A single tryptophan sits among the phenylalanines, aliphatic side chains and charged residues of a mostly helical site on our target, an archaeal VapC family toxin from a type II toxin-antitoxin system. The binder is a nanobody. All structures and binding outcomes here come from computation, and none has been measured.

Target sequence: MLLDTSAWIEFFIKSDKGAKVKDVLRRERCYTGIVTISEISNWAMKQNVPHEELIAIVTQATHVLPLNLSIARLAGGLNYKRKKVVKNWGMIDSMILATALTYSLNILTKDSHFGDLDNAEML

Starting nanobody: QVQLAESGGGLVQPGGSLRLSCSASGGNIIFFNTGWYRQAPGKQRELVASIDTFLDDTTNYADSVKGRFTISRDNVEKRVYLEMNNLKPEDTAVYYCNAGLRRTEYWGQGTQVTVSS

Structure prediction before any mutation:
Amino acid sequence: MLLDTSAWIEFFIKSDKGAKVKDVLRRERCYTGIVTISEISNWAMKQNVPHEELIAIVTQATHVLPLNLSIARLAGGLNYKRKKVVKNWGMIDSMILATALTYSLNILTKDSHFGDLDNAEML
Amino acid sequence: QVQLAESGGGLVQPGGSLRLSCSASGGNIIFFNTGWYRQAPGKQRELVASIDTFLDDTTNYADSVKGRFTISRDNVEKRVYLEMNNLKPEDTAVYYCNAGLRRTEYWGQGTQVTVSS
């Protein structure tokens, strides 16, 4: 399972959806895309939590997947196509989707932008 | 910057109850592992109870308080509590809230609990 930023935020704020994320982390091998680390870092600073501490939890609980040229190219193409059908679809969304497709992973997310995708599990 | 504040201390008779509360300003306590420590005059500070925040949901208690004290976290009110029941004179101490995550640690100023006839 690939966790996006919205899933991680629910886990950190301890919401009911965050309890579901915790159950997934316990039951199966989970992954985090490298771009999600940047988003968590920014969010942690807004919460006045040392961002390295939250990032350490992410790297303890999941395997962090890097970007590479192949994923970056795939994300560019996905972004072009997805912006035609999903309002406010962003390049970060495209990078997450490209990472998930490259590694044959489902995405665990609260973000409705992914709601029409066969490989998305909505929280 | 995160600052912790304790409340709920006071004077109580043996067998009585108190509820301590810990909150944070400049941050949110739910992101931290939280514990209550106490220090009686002339003694070293000791752990009373702790609650983990993320990957391990365990609570821990000192043997001297098991069955009498309960630590809890309210994620909505953003507080950590220590419910103290059946208080004894040996529970008399300054109680400190401690919050931390891996390498980060904060301490409150302490609240006095006095158990006396």
């Amino acid at each position: 399972m690939l966790l996006d930023t919205s899933a991680w935020i629910e886990f950190f704020i301890k919401s009911d959806k965050g309890a579901k994320v915790k159950d997934v982390l316990r039951r199966e091998r989970c992954y985090t895309g490298i771009v999600t680390i940047s988003e968590i870092s920014n969010w942690a600073m807004k919460q006045n939590v040392p961002h390295e501490e939250l990032i350490a939890i992410v790297t303890q609980a999941t395997h962090v997947l890097p970007l590479n040229l192949s994923i970056a190219r795939l994300a560019g193409g996905l972004n072009y196509k997805r912006k035609k059908v999903v309002k406010n679809w962003g390049m970060i969304d495209s990078m997450i989707l490209a990472t998930a497709l490259t590694y044959s992973l489902n995405i665990l997310t609260k973000d409705s932008h992914f709601g029409d995708l066969d490989n998305a599990e909505m929280l | 910057q995160v600052q912790l504040a304790e409340s709920g201390g006071g004077l109580v008779q043996p067998g009585g109850s108190l509820r301590l509360s810990c909150s944070a300003s400049g941050g949110n306590i739910i992101f931290f592992n939280t514990g209550w420590y106490r220090q009686a005059p002339g003694k070293q500070r000791e752990l009373v109870a702790s609650i983990d925040t993320f990957l391990d949901d365990t609570t821990n208690y000192a043997d001297s308080v098991k069955g009498r004290f309960t630590i809890s976290r309210d994620n909505v009110e953003k507080r950590v509590y220590l419910e103290m029941n059946n208080l004894k004179p040996e529970d008399t101490a300054v109680y400190y809230c401690n919050a931390g995550l891996r390498r980060t640690e904060y301490w409150g100023q302490g609240t006095q609990v006095t158990v006396s006839s």

Numbering runs sequentially along each chain, without an antibody scheme. Each step modifies the parent sequence, meaning the best design so far.

## Step 1: T104L

T104L, in CDR3, underperforms the parent sequence in silico. Thr104 rests against the target's Pro50 and hydrogen bonds to its Glu53. Leucine has no hydroxyl for that bond, which may be why the variant finds no reliable pose.

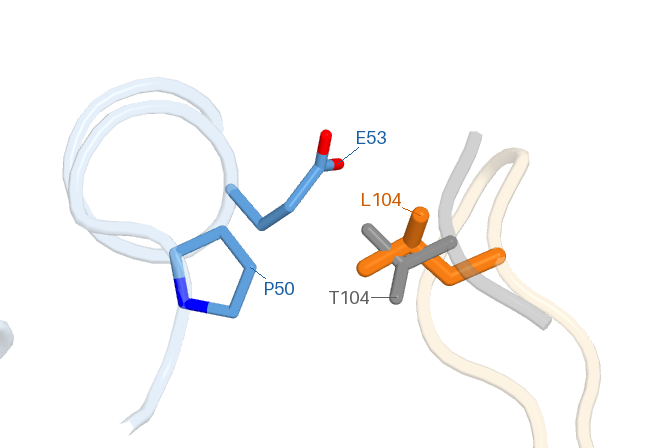
T104L beside target Pro50 and Glu53, with the old side chain gray, the new one orange and target residues blue. Here and below, any dashes link polar atoms that lie close in one sampled model; a bond that most other predictions lack is treated as absent in the text.

## Step 2: F31L

The CDR1 replacement F31L ties in silico and is not kept. Like phenylalanine, leucine lies against the target's Phe12, Trp43, Gln47 and Val49, suggesting that this patch does not require a ring.

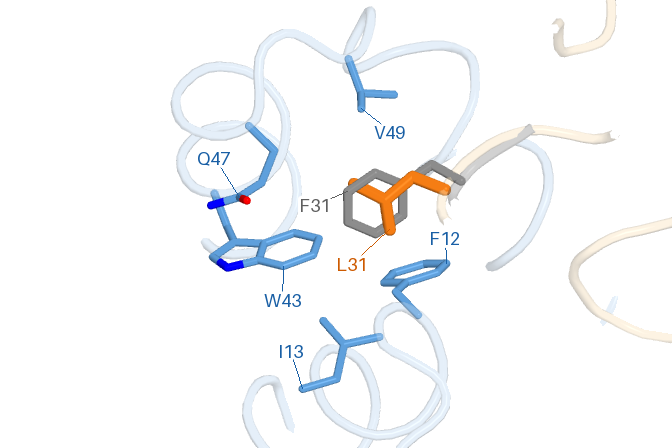
F31L among target Phe12, Ile13, Trp43, Gln47 and Val49.

## Step 3: R102G

With R102G in CDR3, the design outperforms in silico and becomes the parent sequence. Arginine forms a salt bridge with target Glu53 and touches Ala56, whereas glycine only grazes Glu53. The contacts do not explain the gain, though glycine's flexibility may let the loop settle more comfortably.

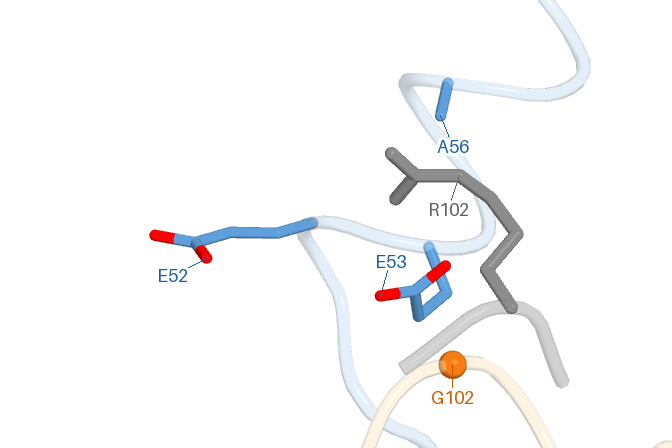
R102G near target Glu52, Glu53 and Ala56.

## Step 4: I30N

I30N, in CDR1, underperforms in silico. Isoleucine leans on the target's Ile13 and Lys14, and with asparagine the nanobody cannot be placed with confidence. In this sequence, a polar amide apparently fails to make up for the lost nonpolar contact.

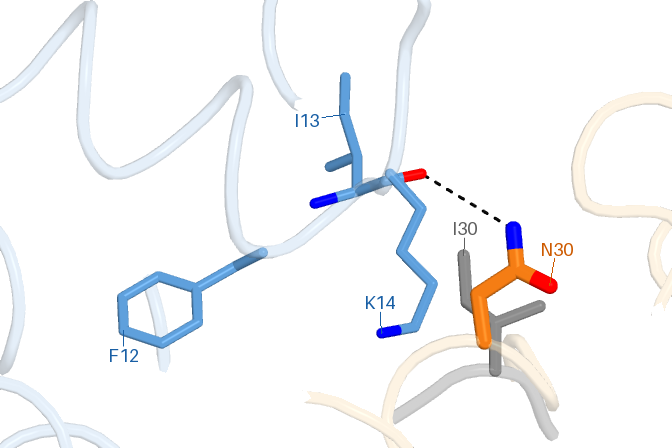
I30N beside target Phe12, Ile13 and Lys14.

## Step 5: G102Y

The parent sequence outperforms G102Y in silico. Where glycine hardly meets the target, tyrosine contacts its Glu53 and Ala56 and adds a backbone hydrogen bond to Glu53. Both arginine and tyrosine touch more and fare worse than glycine, so bulk here may carry a cost.

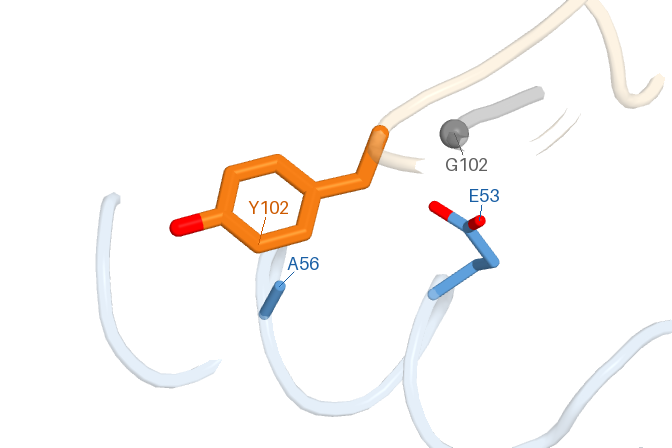
G102Y with target Glu53 and Ala56.

## Step 6: I30N, T34S and T53D

Together, I30N, T34S and T53D come out level in silico, so the parent sequence stands. Asn30 trades packing for hydrogen bonds involving the backbone at target Ile13 and Lys14. In CDR2, Asp53 turns threonine's hydrogen bond with that lysine into a salt bridge. Binder position 34 has no stable contact before or after. Gains and losses may be cancelling.

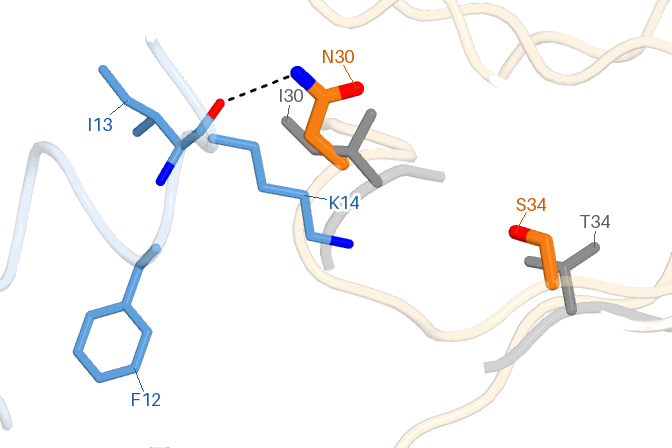
I30N and T34S, shown with target Phe12, Ile13 and Lys14.

## Step 7: F31W, F54W and T104V

The combination of F31W, F54W and T104V underperforms badly in silico. In the parent sequence, Phe31 meets the patch around target Trp43, and Thr104 touches target Pro50. CDR2's Phe54 nestles against the target's Phe11, Phe12, Leu54 and Ile57. The variant has no convincing pose. The tryptophans may be too large, but no single replacement can be blamed.

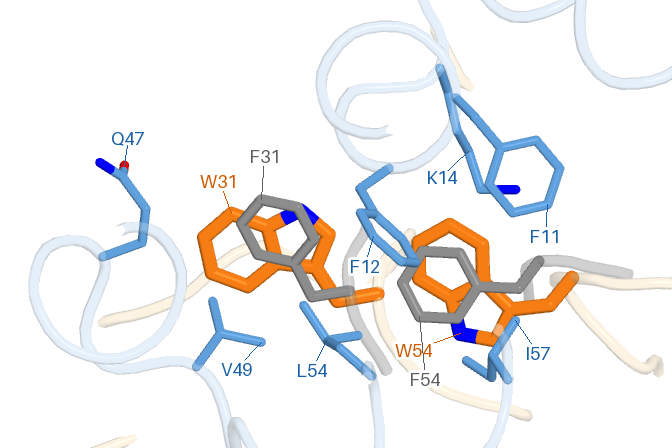
F54W and F31W among target Phe11, Phe12, Lys14, Gln47, Val49, Leu54 and Ile57.

## Step 8: F31L

Tried with Gly102 in place, F31L again makes no appreciable difference in silico and is set aside. Leucine keeps the contacts with target Phe12, Trp43 and Val49 and exchanges Ile13 for Gln47, apparently an even trade.

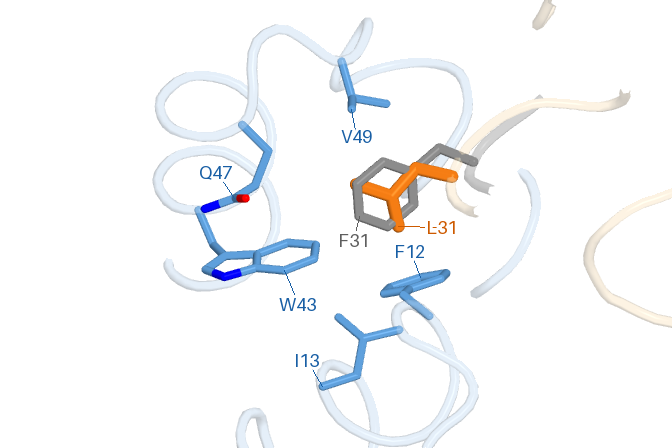
F31L with target Phe12, Ile13, Trp43, Gln47 and Val49.

## Step 9: F31R

F31R underperforms by a wide margin in silico, and no dependable pose emerges. Phe31's partners on the target, Phe12, Ile13, Trp43 and Val49, are hydrophobic. Burying arginine there would probably strip water from its charge with little compensation.

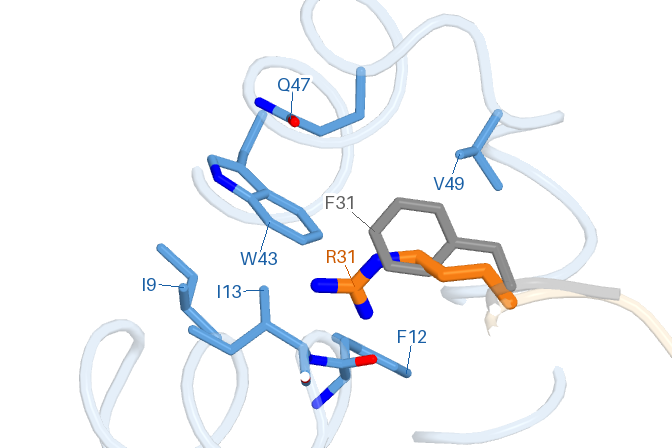
F31R laid onto the earlier design's pose, with target Ile9, Phe12, Ile13, Trp43, Gln47 and Val49.

## Step 10: I30Q, F54M and L55I

A variant carrying I30Q, F54M and L55I greatly underperforms in silico. Ile30 and Phe54 normally supply nonpolar packing, as does Leu55 against the target's Ile57 and Gln60. Changing all three leaves the nanobody's placement uncertain, and their effects cannot be separated.

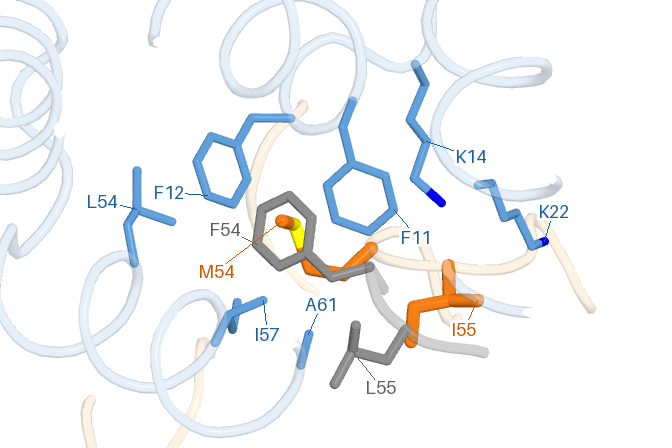
F54M and L55I near target Phe11, Phe12, Lys14, Lys22, Leu54, Ile57 and Ala61.

## Step 11: F54V

On its own, F54V underperforms sharply in silico and yields no trustworthy pose. Valine is hydrophobic, but probably too short to span the target's Phe11, Phe12, Leu54 and Ile57 as the ring does.

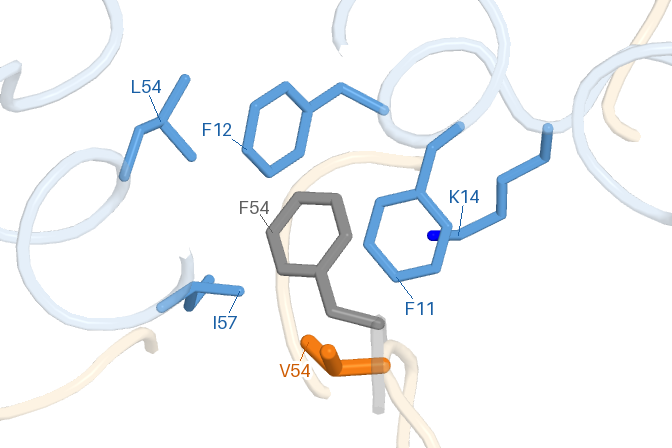
F54V facing target Phe11, Phe12, Lys14, Leu54 and Ile57.

## Step 12: F31N

In silico, the parent sequence far outperforms F31N. The packing around target Phe12 and Trp43 gives way to an unresolved complex. Asparagine is close in size to the tolerated leucine, which points to polarity as the problem.

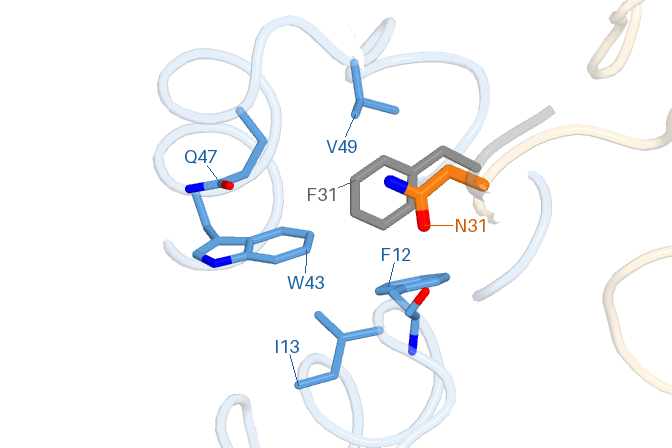
F31N among target Phe12, Ile13, Trp43, Gln47 and Val49.

## Step 13: F54I

F54I underperforms heavily in silico, with no settled pose. Isoleucine is larger than valine, yet still does not stand in for the ring. The target's Phe11 and Phe12 seem to favor a flat aromatic partner over a branched one.

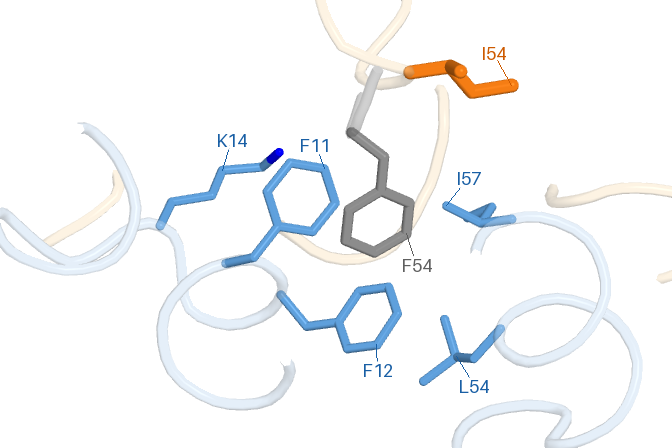
F54I facing target Phe11, Phe12, Lys14, Leu54 and Ile57.

## Step 14: I30N, F31L and T34S

Combining I30N, F31L and T34S gives a design that outperforms in silico, and all three enter the parent sequence. Like isoleucine, Asn30 touches target Ile13, but it also hydrogen bonds to that residue's backbone and makes a backbone hydrogen bond with Lys14. Leu31 retains phenylalanine's partners and adds target Gln47, while Ser34 makes no lasting contact. Neither I30N nor F31L helps alone, so the replacements appear to depend on their context.

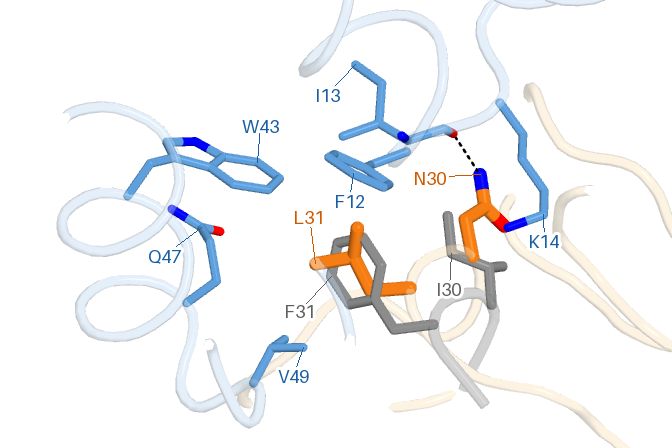
F31L and I30N with target Phe12, Ile13, Lys14, Trp43, Gln47 and Val49.

## Step 15: N30I

The reversal N30I underperforms in silico. Isoleucine still engages target Lys14, but the packing and hydrogen bond at Ile13 disappear. Asn30 therefore contributes here despite its cost in step 4, perhaps because Leu31 or Ser34 lets the loop position its amide.

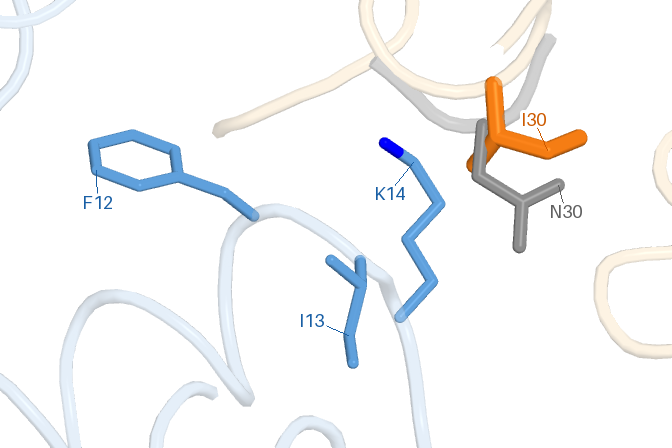
N30I beside target Phe12, Ile13 and Lys14.

## Step 16: N28V

N28V, in CDR1, underperforms severely in silico. Asn28 only brushes target Ile13, yet valine leaves the complex without a credible pose. Contacts do not account for this, though asparagine may support a loop shape that other residues adopt less readily.

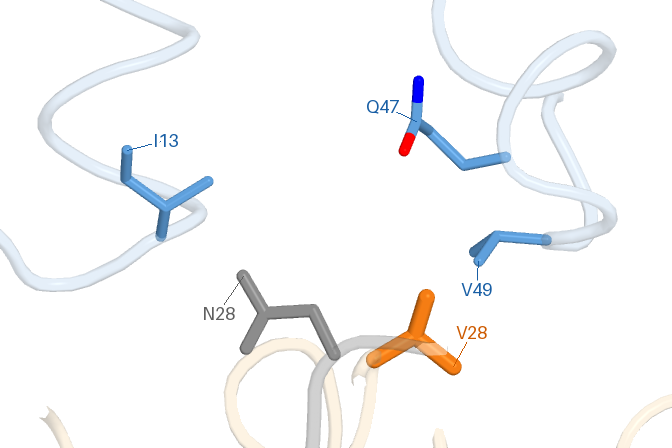
N28V near target Ile13, Gln47 and Val49.

## Step 17: N28E

With N28E, the nanobody underperforms in silico. Asparagine's faint touch on target Ile13 is lost, and glutamate finds no steady partner. Polarity alone seems insufficient, consistent with a structural role for Asn28.

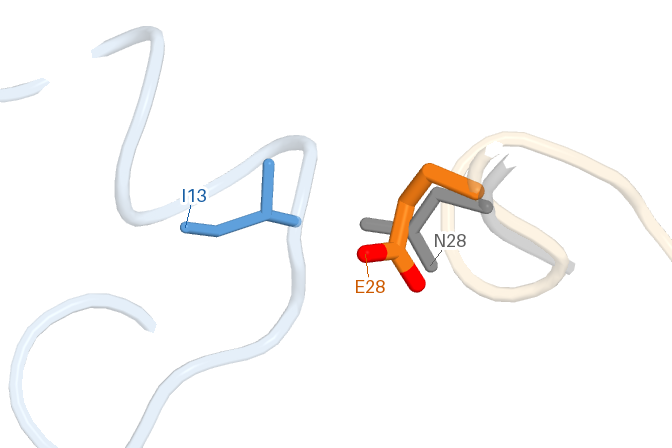
N28E with target Ile13.

## Step 18: T53D

T53D outperforms the parent sequence in silico and is carried forward. Threonine touches and hydrogen bonds to target Lys14. Aspartate keeps the packing, forms a salt bridge with that lysine and adds a backbone hydrogen bond to target Lys22. The binder's Phe54 also gains contact with Lys14. A negative charge plausibly suits this positive edge of the site.

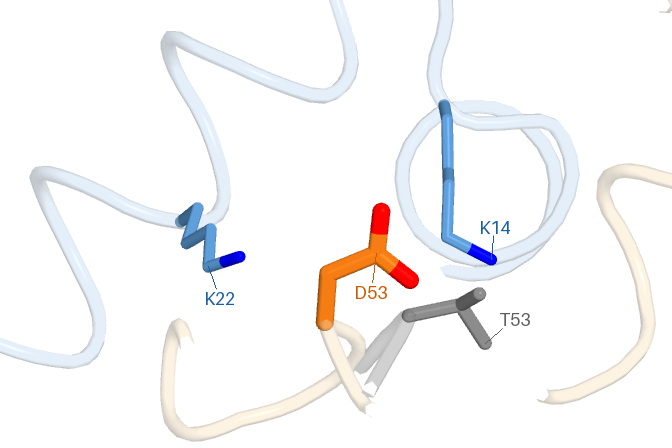
T53D with target Lys14 and Lys22.

## Step 19: D57W

The CDR2 replacement D57W underperforms drastically in silico. Asp57 forms salt bridges with the target's Lys22 and Arg26, whereas tryptophan lies against its Phe11 and Lys22. Backbone hydrogen bonds from binder residues 53 to 55 to Lys22 and Arg26 also vanish, suggesting that aspartate holds the loop in place.

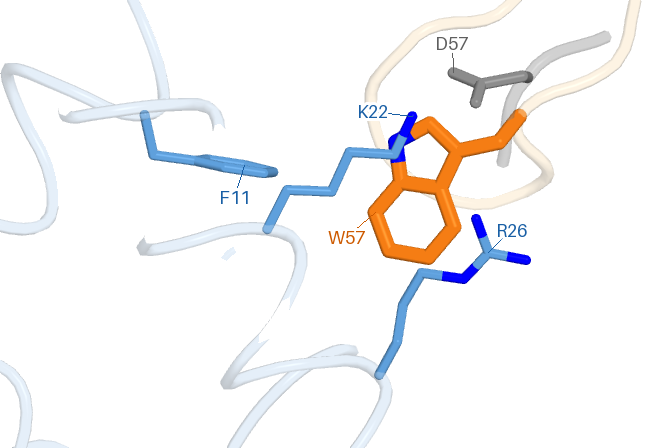
D57W near target Phe11, Lys22 and Arg26.

## The final design

The best design comes from step 18. It carries I30N, F31L, T34S, T53D and R102G, far outperforms the start in silico and has a confidently predicted interface.

Final nanobody: QVQLAESGGGLVQPGGSLRLSCSASGGNINLFNSGWYRQAPGKQRELVASIDDFLDDTTNYADSVKGRFTISRDNVEKRVYLEMNNLKPEDTAVYYCNAGLGRTEYWGQGTQVTVSS

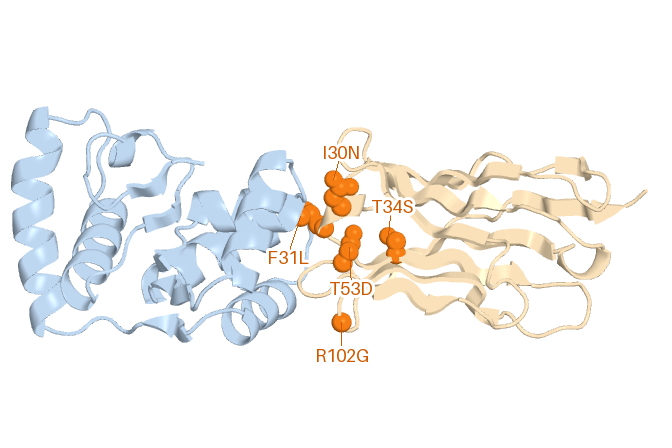
The final complex, with the target pale blue, the binder pale orange and side chains that differ from the start as orange spheres.

## What this target wants

The predictions favor two hydrophobic anchors on the binder. Position 54 does best as phenylalanine against the target's Phe11, Phe12 and Ile57, while position 31 accepts leucine or phenylalanine beside target Trp43. Around them, the favored binder has aspartates at 53 and 57, pairing with the target's Lys14, Lys22 and Arg26. Asn30, bonded to the target backbone, is preferred when Leu31 and Ser34 accompany it. Asn28, Gly102 and Thr104 are the best of the residues tried at their binder positions, despite modest contact.

The computed results argue against valine or isoleucine at binder position 54, polar or charged residues at 31, bulk at 102, and trading the charge at 57 for a large aromatic ring.